# Side-chain swaps in a minibinder against an oligoketide cyclase/lipid transport protein

The target is an oligoketide cyclase/lipid transport protein from Gammaproteobacteria.

Target sequence: MAVVEKSALVQHSAGEMYRLVNDVEQYQNFLPWCKSSRLVSLEGDTMIGELVVAKSGVTQSFSTRNTLTENRRVELQLDKGPFKRLTGQWEFTPLREDACKVSLRLEFEFSGRLMNAAFGAVFSQIANTMVDSFCKRADEIYAN

Starting binder sequence: VPLSQEERYILIINYMEERRKKGKGKRYPFLSSSEGEDEEEEEEEKENQEVLREAEEYIRRHQ

Predicted complex (target, then binder):
């Protein structure tokens, strides 16, 4: 069992940060580890997204089922992938009209097969960089 | 009366705006530390911790 918990204060609104995180199809355009990303389905407040990770010689896909609370929260559950379990939560806490706290908590455990150890190391590395990556992207898109 | 966590976060953001207006670079602090994989990330974390220390001093002066 691994836990990643990261947060940052940003000079962008909660809605702006929520939109960036929820725009799964754009991940492949700015996350160096994301070979491809796609929206599999969206029905009501439930989204399924799929990512293909390519980093350090590892290529692996996985998908999550995301429960959406507009402008505030994205909750993640494993849909398909080499995980025994994967759950997570993004929270976007408004502080000012133009600022928020961005938080990510991920809990994950990999299937115990030897071939999944390399993915496990890569995913842990990626998970620790997620908040920073989106904060940097927000600065690029919403330049002040 | 102690500041709420939300009030502290707002003061940190206000400090970061002042800091940016003075041309001091980093736009946002991370509230949790990250373990850097390379020298650039280690330098960013050192700067982040320095900014957080400066922000705590700012907060102390505005209580």
């Amino acid at each position: 069992m691994a836990v990643v918990e990261k947060s940052a204060l940003v000079q962008h609104s909660a809605g702006e940060m929520y939109r960036l995180v929820n725009d799964v199809e754009q991940y492949q355009n700015f996350l160096p580890w994301c070979k491809s990303s796609r929206l599999v389905s969206l029905e009501g407040d439930t989204m399924i997204g799929e990512l293909v990770v390519a980093k350090s010689g590892v290529t692996q896909s996985f998908s999550t089922r995301n429960t959406l609370t507009e402008n505030r929260r994205v909750e993640l559950q494993l849909d398909k992938g080499p995980f025994k379990r994967l759950t997570g939560q993004w929270e976007f806490t408004p502080l000012r009209e133009d600022a928020c706290k961005v938080s990510l908590r991920l809990e994950f455990e990999f299937s115990g097969r030897l071939m999944n150890a390399a993915f496990g190391a890569v995913f842990s590395q990626i998970a620790n960089t997620m908040v920073d990556s989106f904060c940097k992207r927000a600065d690029e898109i919403y330049a002040n | 009366v102690p500041l709420s966590q939300e009030e502290r976060y707002i003061l940190i953001i206000n400090y970061m705006e002042e800091r940016r207006k003075k041309g001091k670079g980093k736009r946002y602090p991370f509230l949790s530390s990250s373990e850097g994989e390379d020298e650039e990330e280690e330098e960013e974390e050192k700067e982040n911790q320095e900014v957080l220390r400066e922000a705590e001093e700012y907060i102390r002066r505005h209580q």

All structures and outcomes described here are computed predictions, not measurements.

## Trial 1: glycine in place of Arg27

The variant with glycine in place of the binder's Arg27 is predicted to bind about as well as the starting design. This loop residue gives up packing against target Asp139 and a hydrogen bond to the backbone of target Asn144, while binder Glu37 leaves target Gln125. These contacts seem dispensable here, and the starting sequence remains the working design.

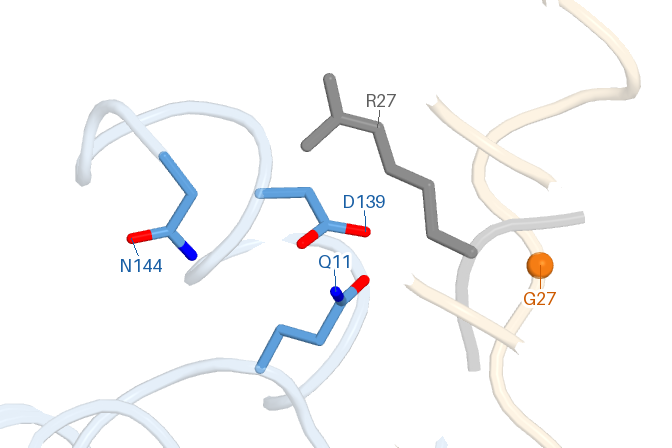
Glycine (orange) in place of binder Arg27 (gray), with target Gln11, Asp139 and Asn144 (blue). These views use one predicted model apiece and draw its polar contacts as dashes; some don't hold up in repeat predictions, and the text doesn't count them.

## Trial 2: phenylalanine in place of Tyr9

With phenylalanine in place of binder Tyr9, predicted binding deteriorates sharply. The tyrosine, on the first helix, rests against target Leu9, Leu95 and Lys101, whereas the variant cannot be placed reliably. The missing hydroxyl may matter, though the contacts do not show why.

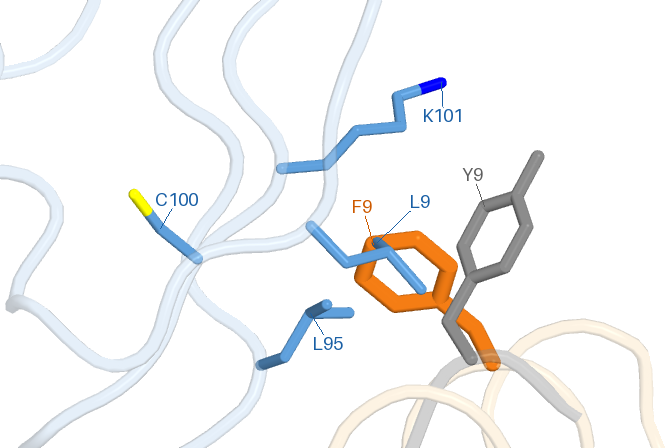
Phenylalanine in place of Tyr9, overlaid on the earlier pose, with target Leu9, Leu95 and Lys101.

## Trial 3: aspartate in place of Glu17

With aspartate in place of binder Glu17, modelled binding is stronger than for the working design. This first-helix position keeps its salt bridge to target Arg96, gains a hydrogen bond to target Gln11 and no longer crowds target Asp98. The shorter acid plausibly preserves attraction while easing repulsion, and the swap is carried forward.

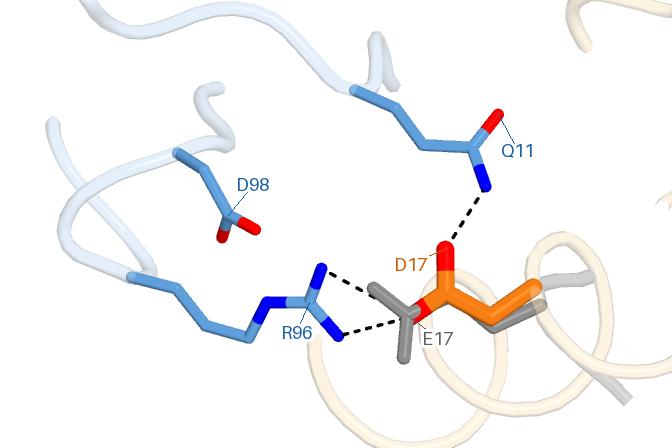
Aspartate in place of Glu17, with target Gln11, Arg96 and Asp98.

## Trial 4: methionine in place of Tyr28

Methionine in place of binder Tyr28 weakens predicted binding. The ring, on the binder's strand, lies against target Val10 and Cys135; methionine instead meets target Leu9, Val10 and Gln11. Binder Pro29 also loses its backbone hydrogen bond to target Leu9, suggesting that the ring helps keep the strands paired.

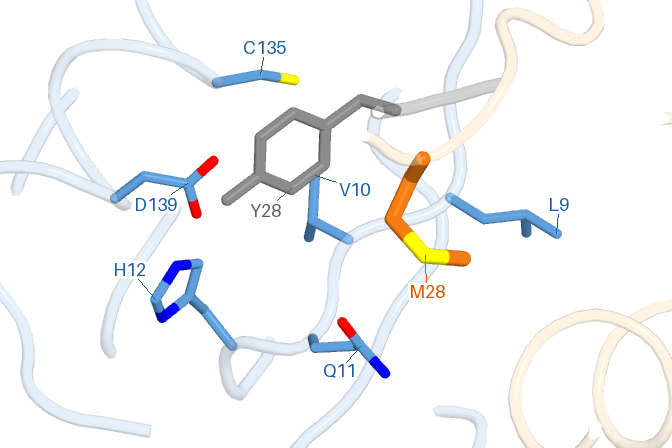
Methionine in place of Tyr28, with target Leu9, Val10, Gln11 and Cys135.

## Trial 5: valine in place of Ile13

Given valine in place of Ile13, the binder is expected to equal the working design. The smaller helix residue still touches target Leu9 and Ala99, and losing target Leu95 appears to cost little. Isoleucine stays.

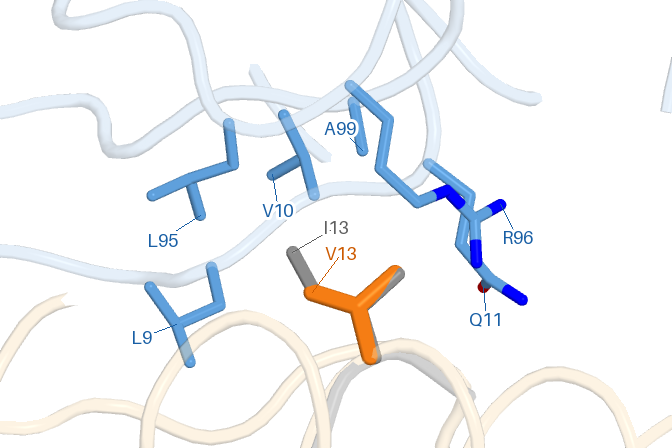
Valine in place of Ile13, with target Leu9, Leu95 and Ala99.

## Trial 6: glutamine in place of Asp17

Putting glutamine in place of Asp17 is predicted to leave the binder weaker. The neutral amide only grazes target Gln11, Arg96 and Asp98, forfeiting the hydrogen bond and salt bridge, and binder Ile10 and Ile13 lose some packing. A negative charge probably helps seat this helix.

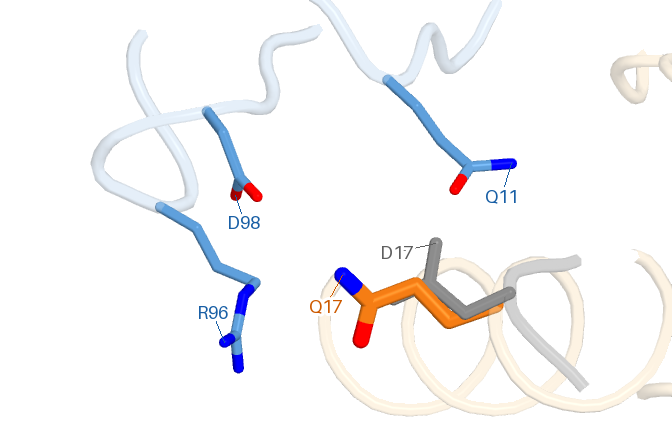
Glutamine in place of Asp17, with target Gln11, Arg96 and Asp98.

## Trial 7: lysine in place of Phe30

Set against the working design, the variant with lysine in place of Phe30 is modelled as an equivalent binder. The strand's phenylalanine touches target Lys6, Ala8, Val131 and Asp132, of which lysine keeps only Asp132. A new hydrogen bond from the backbone of binder Ser33 to target Lys6 may compensate. The swap is not kept.

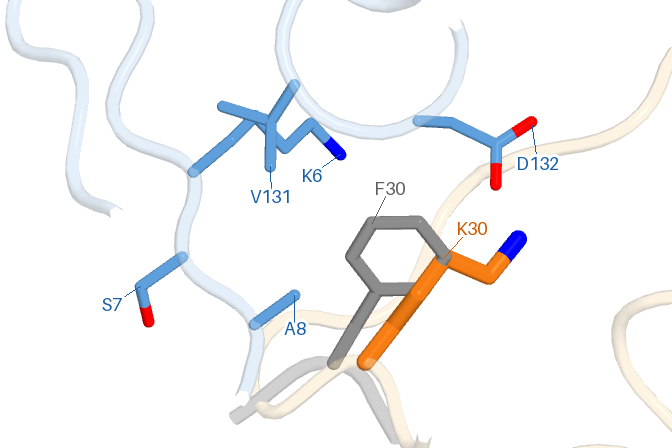
Lysine in place of Phe30, with target Lys6, Ala8, Val131 and Asp132.

## Trial 8: arginine in place of Tyr9

For the binder with arginine in place of Tyr9, computed binding deteriorates. Arginine retains the packing against target Leu9, Leu95 and Lys101 but brings a positive charge beside that lysine, so repulsion is a likely cause.

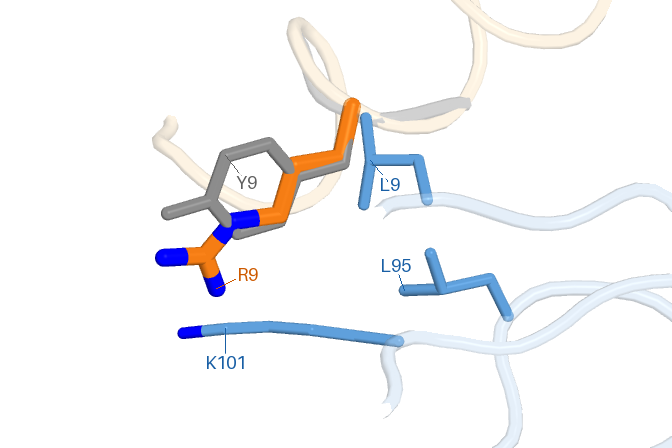
Arginine in place of Tyr9, with target Leu9, Leu95 and Lys101.

## Trial 9: isoleucine in place of Tyr9

With isoleucine in place of binder Tyr9, predicted binding is far weaker than for the working design. No dependable bound arrangement emerges, so the new contacts are unknown. As with phenylalanine, a purely nonpolar side chain seems insufficient beside target Leu9, Leu95 and Lys101.

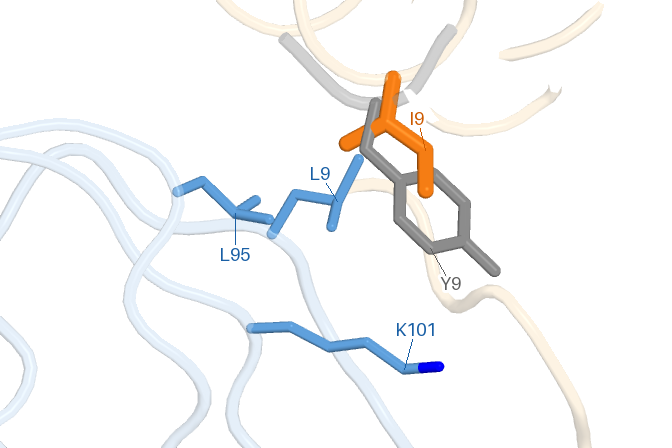
Isoleucine in place of Tyr9, with target Leu9, Leu95 and Lys101.

## Trial 10: valine in place of Phe30

Valine in place of binder Phe30 has no appreciable effect on predicted binding. Valine merely brushes target Ser7, Ala8 and Asp132, while binder Tyr28 picks up contact with that aspartate. Phenylalanine stays, although its broad packing again looks dispensable.

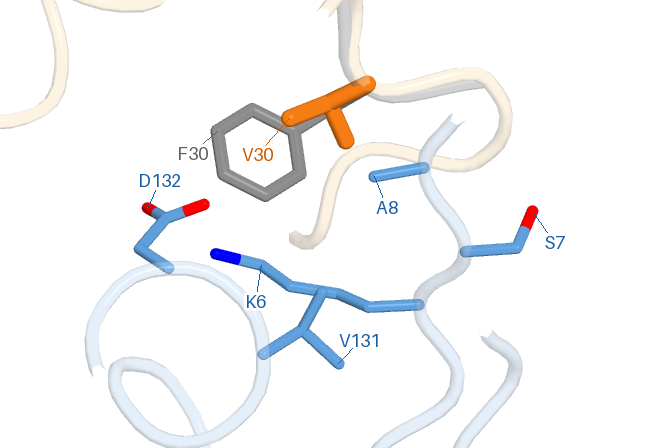
Valine in place of Phe30, with target Ser7, Ala8, Val131 and Asp132.

## Trial 11: asparagine in place of Ser32

Given asparagine in place of Ser32, the binder is expected to surpass the working design. The loop serine hydrogen-bonds to the backbone of target Glu5 and Ser7. Asparagine keeps the latter bond, also bonds to the Ser7 side chain and lies against target Lys6, perhaps because its amide reaches farther. Binder Arg27 gains packing against target Asp139, and the swap is adopted.

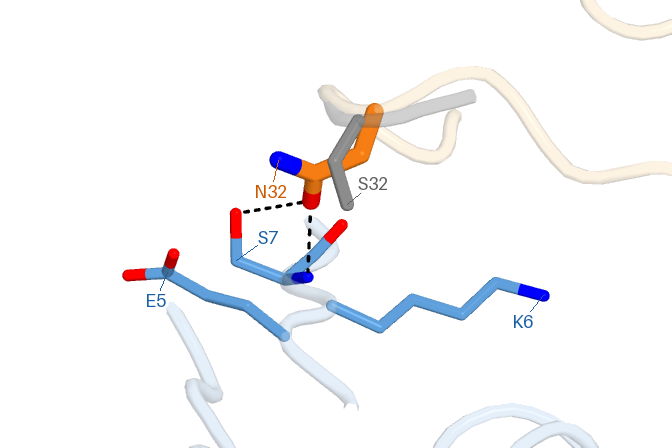
Asparagine in place of Ser32, with target Glu5, Lys6 and Ser7.

## Trial 12: glycine in place of Arg27

Putting glycine in place of Arg27 is now predicted to leave the binder weaker. Packing against target Asp139 disappears, and a new contact between binder Met16 and target Gln11 apparently cannot compensate. The same swap is neutral in the starting design, so arginine's value seems to depend on the surrounding sequence, for reasons the contacts leave unclear.

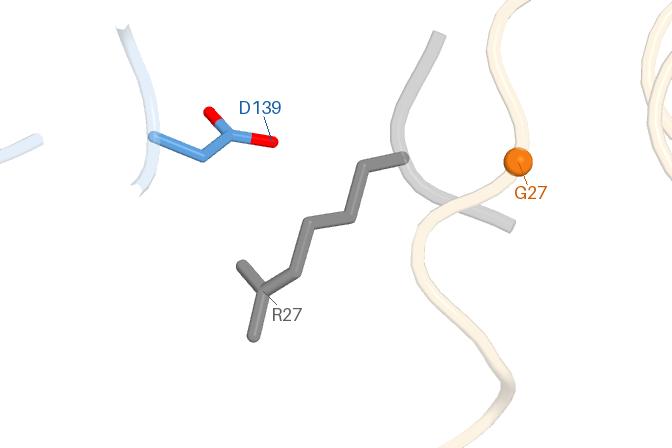
Glycine in place of Arg27, with target Asp139.

## Trial 13: asparagine in place of Glu37

The variant with asparagine in place of Glu37 is a predicted equal of the working design. This binder loop residue loses only a glancing contact with target Gln125. Binder Arg20's salt bridge to target Asp139 and binder Asn32's bond to the target Ser7 side chain also vanish, without evident cost. Glutamate stays.

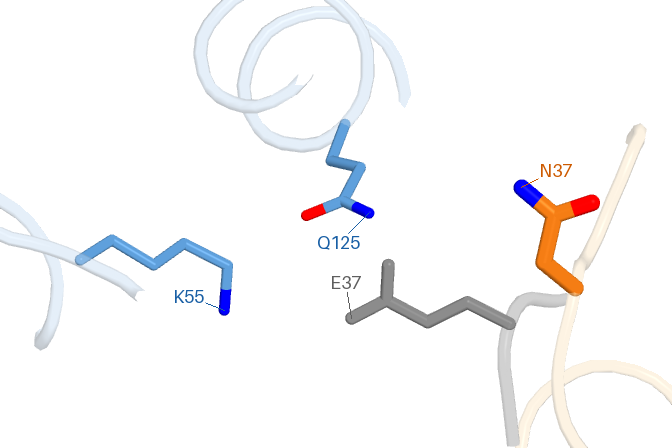
Asparagine in place of Glu37, with target Lys55 and Gln125.

## Trial 14: tyrosine in place of Leu31

For the binder with tyrosine in place of Leu31, modelled binding deteriorates. This residue, just past the strand, still touches target Leu9 but loses target Lys101 and its backbone hydrogen bond to target Ser7. Binder Arg20 and Arg27 also lose contacts. The bulky ring may disturb strand pairing, outweighing new hydrogen bonds from binder Tyr9 and Ser34 to target Lys101 and Asn128, respectively.

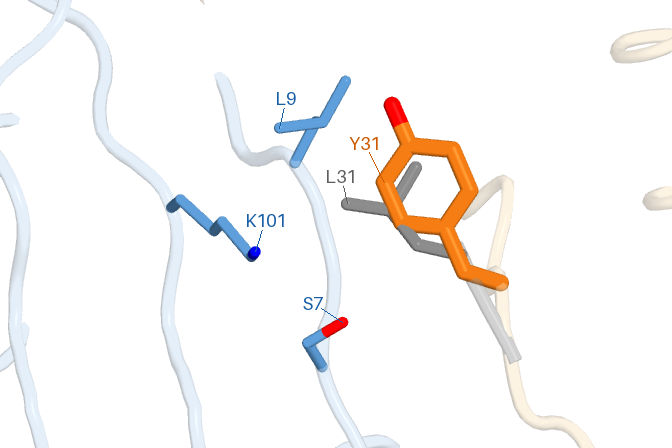
Tyrosine in place of Leu31, with target Ser7, Leu9 and Lys101.

## Trial 15: valine in place of Pro29

With valine in place of binder Pro29, predicted binding is stronger than for the working design. Both residues pack against target Leu9 and hydrogen-bond to its backbone, but valine generally suits a strand better, which may explain the gain. Binder Ile13 and Met16 now engage target Gln11, while binder Arg20 and Tyr28 lose polar contacts. The swap is carried forward.

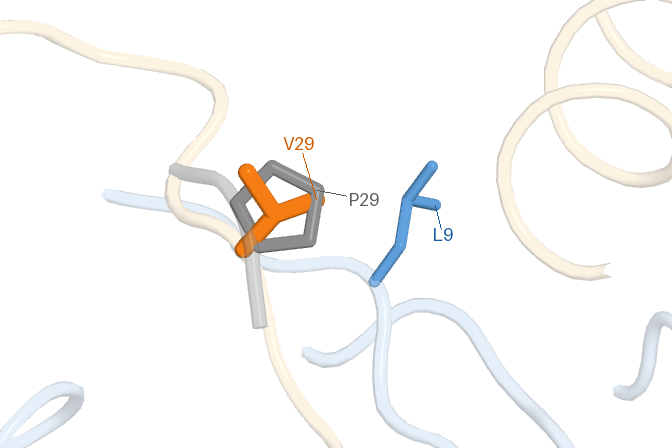
Valine in place of Pro29, with target Leu9.

## Trial 16: glutamate in place of Tyr9

Glutamate in place of binder Tyr9 leaves predicted binding essentially unchanged. It loses target Leu95 but still touches target Leu9 and Lys101, and a new salt bridge to that lysine plausibly makes up the difference. Tyrosine stays.

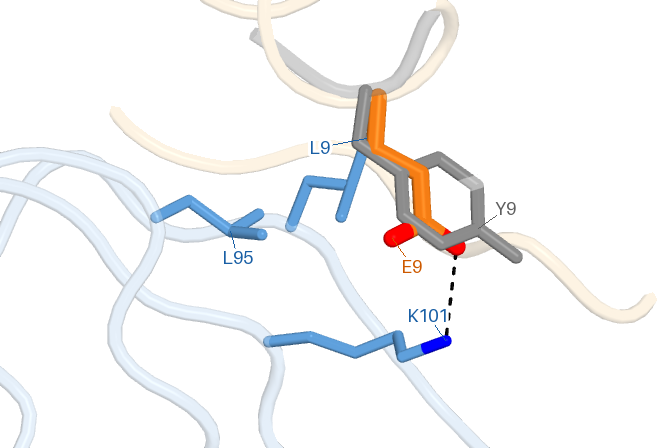
Glutamate in place of Tyr9, with target Leu9, Leu95 and Lys101.

## The design with Asp17, Val29 and Asn32

The best design combines aspartate in place of Glu17, valine in place of Pro29 and asparagine in place of Ser32. It is predicted to bind far better than the starting design, with a confidently modelled interface.

Final binder sequence: VPLSQEERYILIINYMDERRKKGKGKRYVFLNSSEGEDEEEEEEEKENQEVLREAEEYIRRHQ

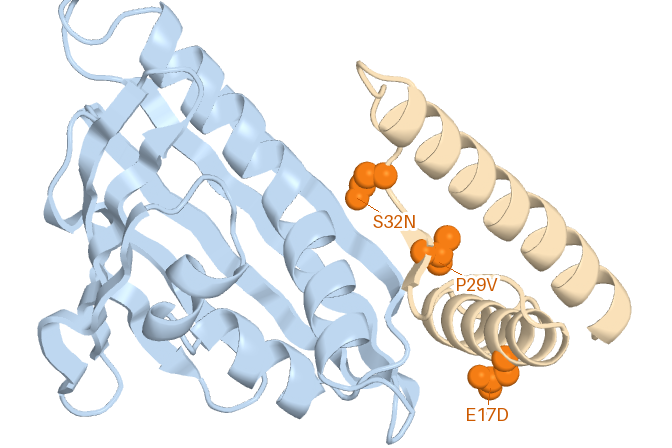
The final complex, with the target pale blue, the binder pale orange and the swapped side chains as orange spheres.

The predictions favor a binder that pairs its backbone with target Ser7, Leu9 and Gln11 while laying a helix across target Leu9, Leu95 and Arg96. Along the binder's paired segment, they favor arginine at 27, an aromatic tyrosine at 28, strand-forming valine at 29, leucine at 31 and a hydrogen-bonding asparagine at 32. On its helix, they favor a short acid at 17, facing target Arg96, and tyrosine or glutamate at 9, beside target Lys101.

Binder positions 13, 30 and 37 tolerate the swaps tried. The predictions argue against purely nonpolar or positive residues at 9, a neutral amide at 17, methionine at 28, tyrosine at 31 and, once Asp17 and Asn32 are present, glycine at 27.